A binder to this site on the DUF3293 domain-containing protein from Corallincola had to meet two kinds of chemistry at once. The surface set aliphatic side chains, which are best shielded from water, beside charged groups and exposed backbone, which need hydrogen-bond partners when covered. The starting binder was a nanobody of 121 residues, numbered here sequentially along its chain, as is the target.

Target sequence: MSDWDLYKQTCFLMAQPLAPELSFAVITAHNPQGDKVSDTYNRLLDYRLQQDIVRLNVPYRELWGSAPDLSHREKSWAVLADKSIMLTLARAYQQNAIYWVDANQLYLTPCLLKDQSEEHIGTFSQRVIVSA

Starting nanobody: QVQLVESGGGLVQAGGSLRLSCAASGFTFPINVMHWYRQAPGKEREWVAAIIVGSGFTHYADSVKGRFTISRDNAKNTVYLQMNSLKPEDTAVYYCNVVHVPTGGELDHYWGQGTQVTVSA

A model of the two together, with the target as the first chain:
């Protein structure tokens, strides 16, 4: 199974749902180029990413991406910024892809995976698991 | 007290079908995701299928796609696994798993005792 195929299976764990009309990216700093690194290093990358997001001066929320088996979680951010800005940021963190959400429609958008094209993969809200 | 009770296992010939059920009771908190797992003798437990409570969105392991269907009765805390076109390699103890996702802290997984599925050649 390719990394692209795995990314299409992602669920999103978040404390509160987002309004269905919003547009935003979901981005992580974890595991650059899809290569597993230590938890300590991933926490450092996440801290740096958060600081870069703060400098954008846009609304953002934390969330976690997970495979459907919920065996692990990757810290991520929903960021209400232009897609081009978010792709630039994702390249700086060597990410294979980001998620783009446009009025509840969910897209998988390649970043370093240049042999892939943006793919509509369903609705964002269907994949959301709201924590209680 | 929290209980998960699987049922519907048994012996079936290859090509046959079985429907597993898992009744969940005793939960005082929301159930967010329900899963089926399986474990064959001498192998590690493997994830089979998931359903997100609320949206009803489903996910499947590649080995069962197109043959197995996970579903949930909206009126009950019961999850089902419809298993069609069964193969000998589907022989395993099948476990129900429910997950609570708290607003903070770690995910809470709860497991049933399992039900045996045996598929003869």
């Amino acid at each position: 199974m390719s990394d692209w195929d795995l990314y299409k299976q992602t669920c999103f764990l978040m404390a509160q749902p987002l309004a269905p009309e919003l547009s935003f990216a979901v981005i992580t700093a974890h595991n650059p180029q899809g290569d597993k690194v230590s938890d300590t290093y991933n926490r450092l990358l996440d801290y740096r990413l958060q600081q870069d997001i703060v400098r954008l001066n846009v609304p953002y929320r934390e969330l976690w991406g997970s495979a459907p088996d919920l065996s692990h979680r990757e810290k991520s951010w929903a960021v209400l910024a232009d897609k081009s800005i978010m792709l630039t940021l994702a390249r700086a963190y060597q990410q294979n892809a980001i998620y783009w959400v446009d009025a509840n429609q969910l897209y998988l958008t390649p970043c370093l995976l240049k042999d892939q094209s943006e793919e509509h993969i369903g609705t964002f809200s269907q994949r959301v698991i709201v924590s209680a | 007290q929290v209980q998960l009770v699987e049922s519907g296992g048994g012996l079936v010939q290859a090509g046959g079908s079985l429907r597993l059920s898992c009744a969940a009771s005793g939960f005082t908190f929301p159930i967010n995701v329900m899963h089926w797992y399986r474990q064959a003798p001498g192998k590690e437990r493997e994830w089979v299928a998931a359903i997100i409570v609320g949206s009803g969105f489903t996910h499947y392991a590649d080995s069962v796609k197109g043959r197995f269907t996970i579903s949930r009765d909206n009126a009950k805390n019961t999850v089902y696994l419809q298993m069609n076109s069964l193969k000998p390699e589907d022989t395993a103890v099948y476990y129900c798993n429910v997950v609570h996702v708290p607003t903070g802290g770690e995910l809470d997984h709860y497991w049933g005792q399992g039900t045996q599925v045996t598929v003869s050649a």

In the starting model, the nanobody's CDR1 and CDR2 loops lay against the target's Gln126 to Val130, while CDR3 reached Leu13, Leu70, Arg73 and the terminal Ala132. Each round altered the parent sequence, meaning the best nanobody so far, and was judged against it. All structures and binding effects described here were calculated, and only experiments could confirm them.

The first round changed Ile52 to Ser in CDR2, which was predicted to weaken binding greatly. Isoleucine had rested against the target's Arg127 and Ile129, and with serine the model found no reliable binding arrangement. A small polar side chain probably left too much of this hydrophobic contact unfilled.

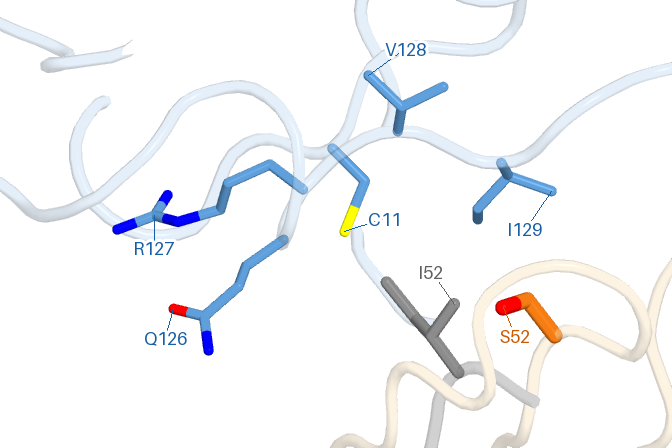
Ile52 to Ser near the target's Arg127 and Ile129, with the old side chain gray, the new one orange and target residues blue. Here and below, any dashes link polar atoms that lie close in one sampled model; the description keeps to bonds found in a majority of the models.

With Val33 to Ile in CDR1, the nanobody was less likely to bind, by the model. Valine had touched the target's Leu70 and Ile129, but the variant could not be placed with confidence. The space may have been too tight for one more carbon.

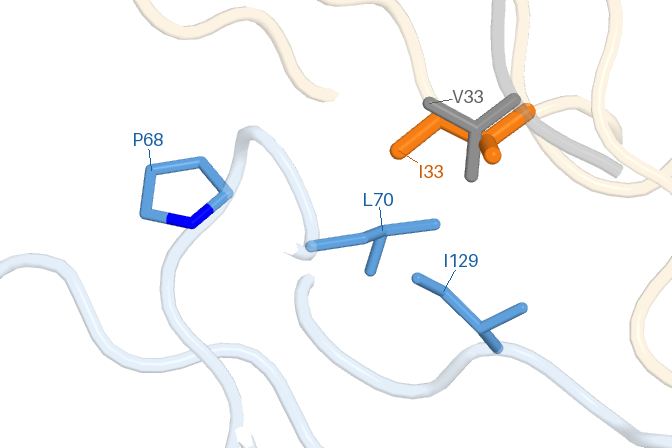
Val33 to Ile beside the target's Pro68, Leu70 and Ile129.

Changing Gly104 to Gln in CDR3 raised computed binding, and this variant became the parent sequence. Neither residue held a persistent contact with the target, and the neighbouring Thr103 lost one hydrogen bond to the target's Ala132. The contacts did not explain the gain, although replacing glycine can restrict a loop's flexibility.

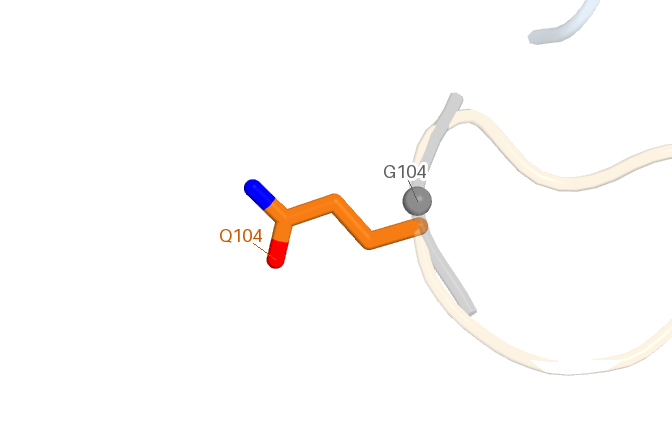
Gly104 to Gln, with no target residue near enough to be drawn.

His109 to Arg, also in CDR3, left the modelled interface about as good as before. Histidine had only grazed the target's Asp69 and Leu70, whereas arginine hydrogen-bonded to their backbone, and the nanobody's His100 gained contact with Ala132. However, His35 lost its hydrogen bond to the target's Pro68, and Leu107 left the target's Leu13. Gains and losses apparently cancelled, and the substitution was not kept.

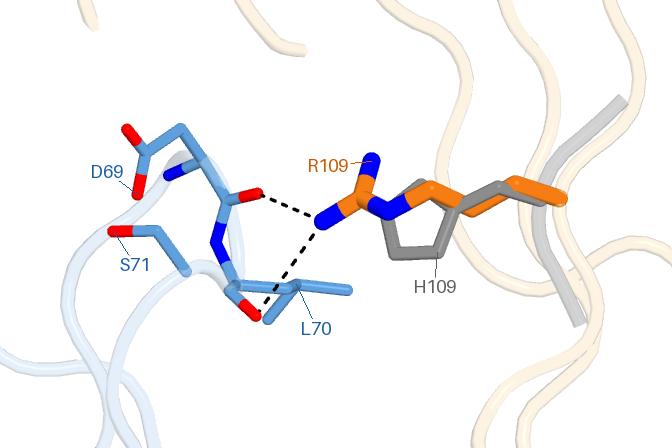
His109 to Arg beside the target's Asp69, Leu70 and Ser71.

The next round combined Val33 to Thr with Gly54 to Arg, and the modelled interface improved. Threonine, similar to valine in size, stayed against the target's Ile129 but gave up Leu70. In CDR2, arginine reached the target's Val130, where glycine had made no lasting contact. The nanobody again lost the His35 hydrogen bond and the contact of Leu107 with the target's Leu13. Both substitutions entered the parent sequence, and neither could be credited alone.

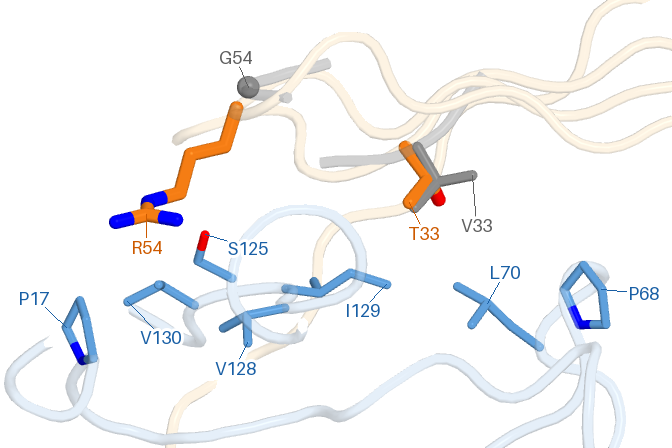
Val33 to Thr and Gly54 to Arg, with the target's Leu70, Ile129 and Val130.

Computed binding hardly moved with Asn32 to Asp in CDR1, so asparagine stayed. Aspartate kept the contact with the target's Ile129 but lost the hydrogen bond to the backbone of Val130, which suggested that this bond was dispensable.

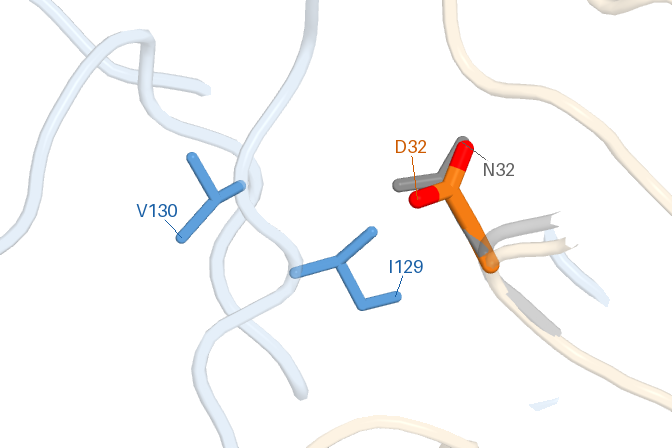
Asn32 to Asp beside the target's Ile129 and Val130.

Asn32 to Ile was expected to give a much weaker binder, and no dependable complex emerged. Since aspartate had given up the Val130 hydrogen bond harmlessly, the likelier difficulty was a branched, nonpolar side chain next to the target's polar backbone.

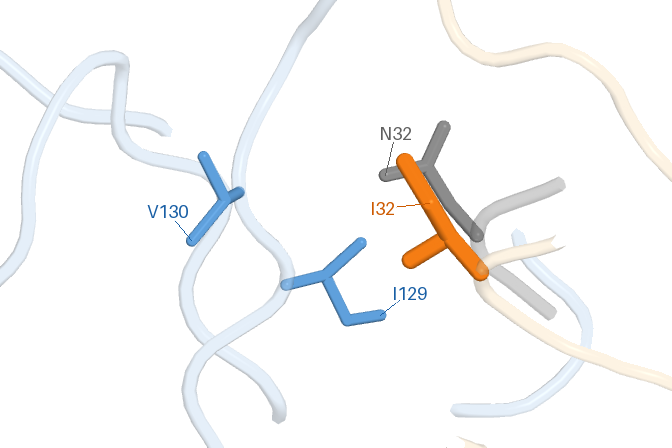
Asn32 to Ile beside the target's Ile129 and Val130.

When Asn32 to Asp was paired with Ile52 to Phe, computed binding fell steeply. The model could not settle on a placement, leaving the former contacts with the target's Arg127, Ile129 and Val130 unsupported. Asp32 alone had been neutral, so suspicion fell on the rigid ring at position 52.

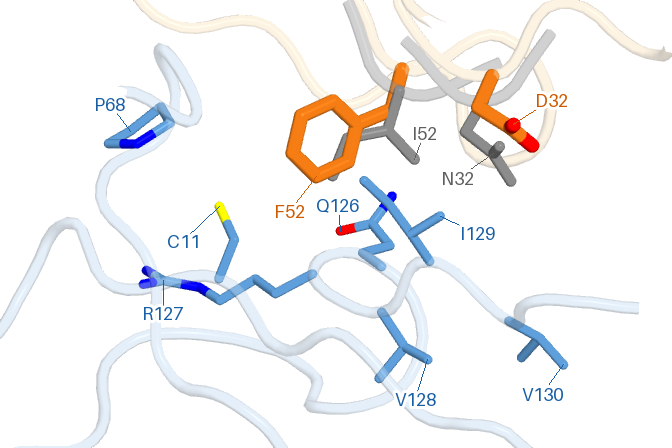
Ile52 to Phe and Asn32 to Asp, with the target's Cys11 and Gln126 to Val130.

Val99 to Trp in CDR3 made no appreciable difference to predicted binding and was set aside. Both side chains lay against the target's Leu70. With tryptophan, the nanobody's His59 also touched the target's Cys11 and Leu107 regained Leu13. The position evidently had room for bulk but gained little from it.

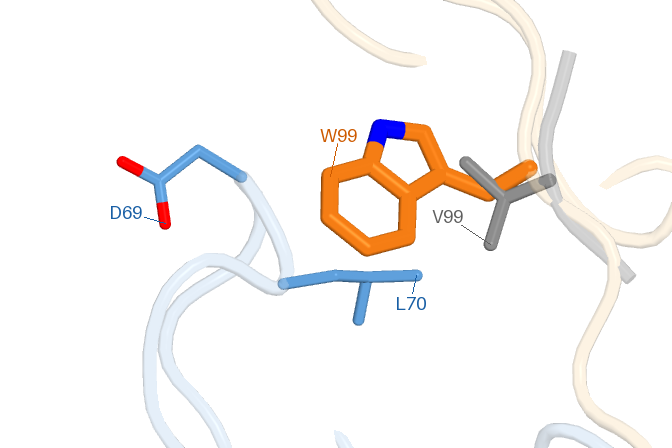
Val99 to Trp beside the target's Asp69 and Leu70.

Ser55 to Trp in CDR2, together with Thr103 to Asn in CDR3, made the modelled interface deteriorate sharply. Tryptophan still touched the target's Gln126, but its backbone hydrogen-bond partner was Ser125, where serine's had been Gln126. Asparagine kept threonine's contacts with the target's Ala132 and added a hydrogen bond to Ser131. Meanwhile the nanobody's Arg54 lost Val130 and Phe57 lost Gln126. The large ring may have displaced its CDR2 neighbours, although the two substitutions were not separated.

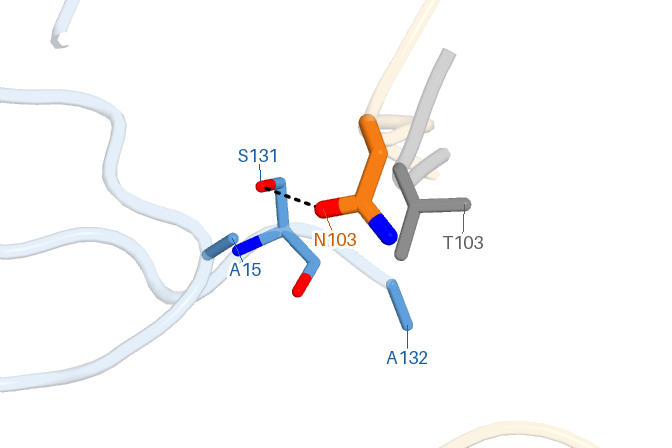
Thr103 to Asn near the target's Ala15, Ser131 and Ala132.

After Thr103 to Val, the nanobody was about as likely to bind, by the model, and the parent sequence stood. Valine preserved both the packing against the target's Ala132 and the hydrogen bond between the two backbones. Threonine's hydroxyl therefore seemed to contribute little.

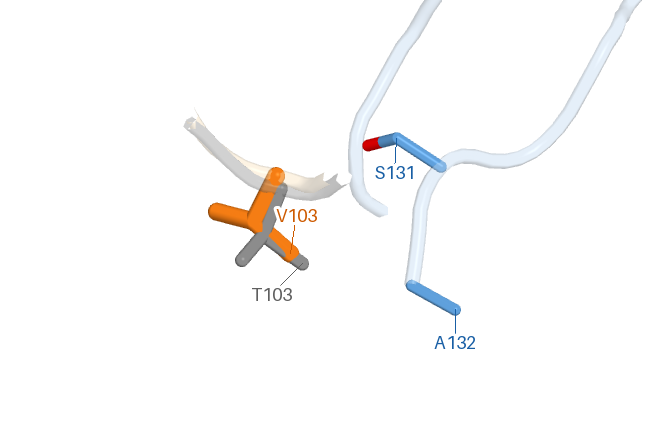
Thr103 to Val beside the target's Ser131 and Ala132.

Leu107 to Glu in CDR3 was predicted to weaken binding severely. Leucine had packed against the target's Leu70 and Arg73. Glutamate formed a salt bridge with Arg73 but abandoned that packing, and the nanobody's Val101 lost the target's Leu13. The ion pair probably could not repay the lost packing and the cost of stripping water from a carboxylate.

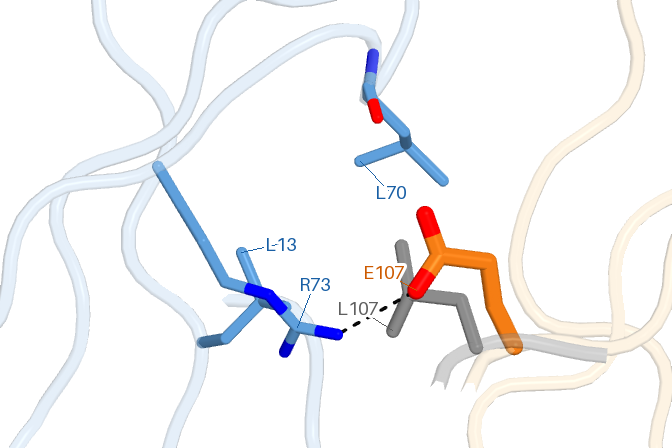
Leu107 to Glu among the target's Leu13, Leu70 and Arg73.

Leu107 to Gln was predicted to strengthen binding greatly, and it joined the parent sequence. Glutamine retained leucine's packing against the target's Leu70 and Arg73 while hydrogen-bonding to the Leu70 backbone and to Arg73. Val101 lost Leu13 here too, so that loss could not account for the contrast with glutamate. A neutral amide can both donate and accept hydrogen bonds, which plausibly suited a backbone carbonyl and an arginine lying close together.

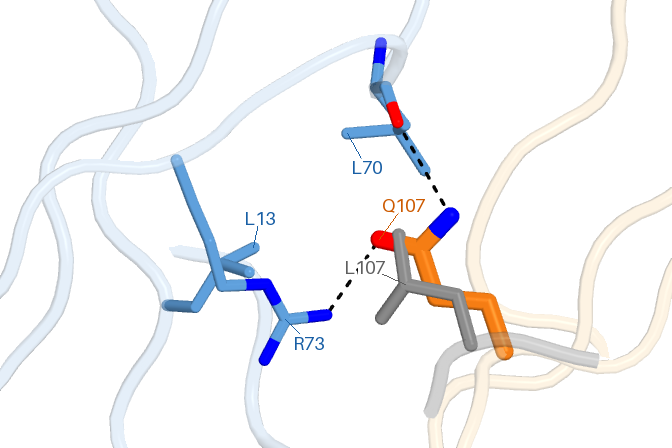
Leu107 to Gln among the target's Leu13, Leu70 and Arg73.

Pro102 to Leu with Gln107 to Tyr yielded what was expected to be a far weaker binder. Position 102 barely reached the target with either residue. Tyrosine lay against the target's Leu13 and Leu70 but made neither of glutamine's hydrogen bonds. The backbone of the nanobody's Gln104 gained a bond to Arg73, while Thr103 lost its backbone bond to Ala132. Losing the amide, the proline's restraint on the loop, or both could have been responsible.

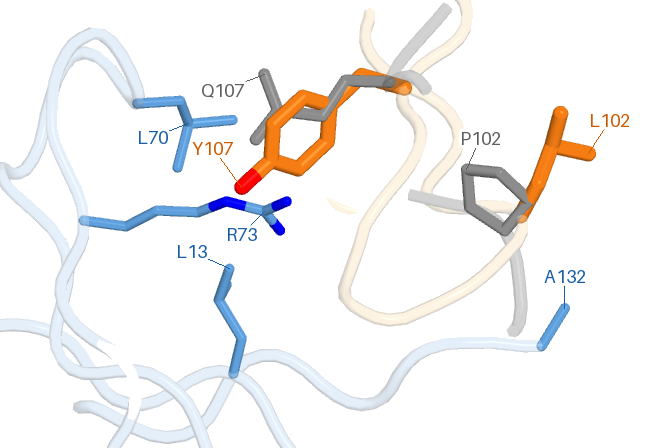
Gln107 to Tyr and Pro102 to Leu, with the target's Leu13, Leu70, Arg73 and Ala132.

Computed binding went up with Gly105 to Thr in CDR3, which was carried forward. Glycine had lacked a steady partner, whereas threonine leaned on the target's Trp64. The nanobody's Gln104 now hydrogen-bonded to the backbone of the target's Leu13 and touched Met14 and Ala15. The loop appeared to have resettled, gaining more than it lost by surrendering the Thr103 backbone bond to Ala132 and the packing of Gln107 against Arg73.

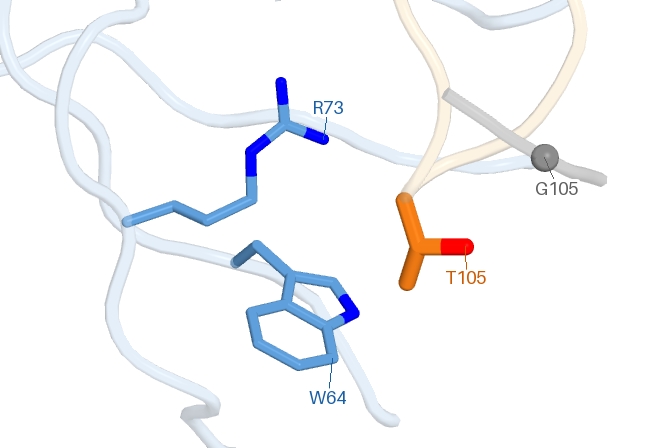
Gly105 to Thr near the target's Trp64 and Arg73, with the old binder laid onto the new pose.

With Ile52 to Tyr, the modelled interface deteriorated markedly. Tyrosine kept the contacts with the target's Arg127 and Ile129 and added Cys11, but the nanobody's Gln104 lost its backbone hydrogen bond to Arg73. Taken with serine and phenylalanine, this suggested that isoleucine's shape mattered more than the amount of contact.

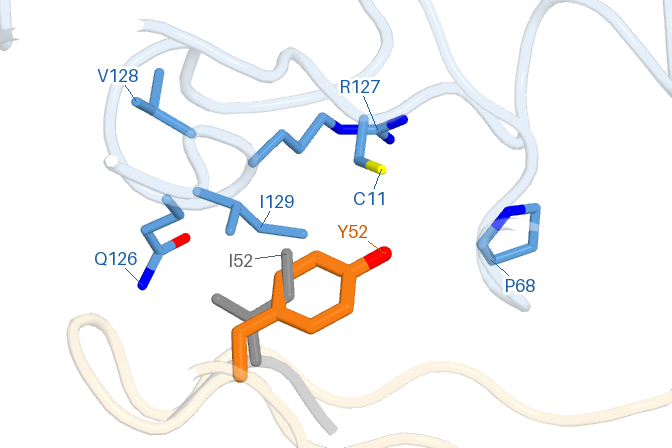
Ile52 to Tyr among the target's Cys11, Arg127 and Ile129.

His35 to Asn in CDR1, combined with Thr105 to Ser, left the nanobody much less likely to bind, by the model. Histidine had rested on the target's Asp69, while asparagine only brushed Pro68. Serine still touched the target's Trp64, but the nanobody's Val101 lost its backbone hydrogen bond with Ala132. Both side chains were smaller and may have loosened the fit, in unknown shares.

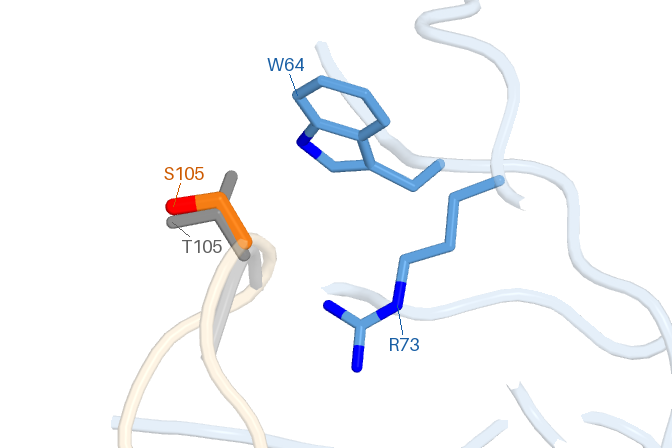
Thr105 to Ser beside the target's Trp64 and Arg73.

The best design overall thus carried Val33 to Thr, Gly54 to Arg, Gly104 to Gln, Gly105 to Thr and Leu107 to Gln. It was expected to be a much stronger binder than the starting nanobody, and its interface was modelled with confidence.

Final nanobody: QVQLVESGGGLVQAGGSLRLSCAASGFTFPINTMHWYRQAPGKEREWVAAIIVRSGFTHYADSVKGRFTISRDNAKNTVYLQMNSLKPEDTAVYYCNVVHVPTQTEQDHYWGQGTQVTVSA

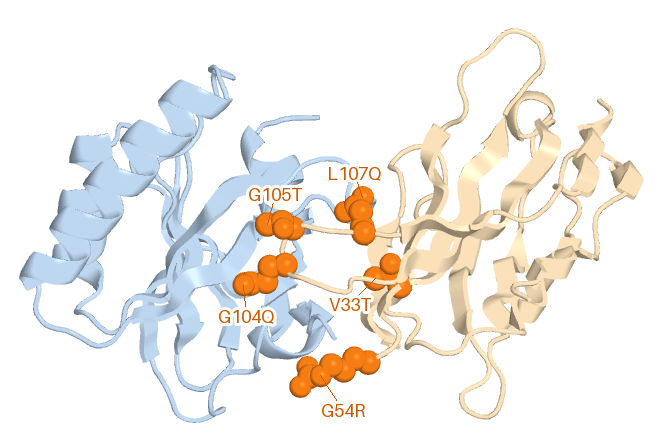
The whole final complex, with the target pale blue, the binder pale orange and side chains that differ from the start as orange spheres.

Against the target's Arg127 to Val130, the predictions favored isoleucine at binder position 52, a small polar residue at 32 and nothing larger than valine or threonine at 33, with Thr33 accompanied by Arg54. Between the target's Leu70 and Arg73, they favored the neutral amide of Gln107. Glutamine at 104 and threonine at 105 were preferred to glycine and together extended the interface to the target's Leu13 to Ala15 and Trp64. Binder positions 99, 103 and 109 accepted the single substitutions Trp, Val and Arg without benefit. The predictions argued against serine or aromatic rings at 52, isoleucine at 32 or 33, and glutamate at 107. Ser55, His35 and Pro102 also seemed best retained, though each was replaced only as part of a pair.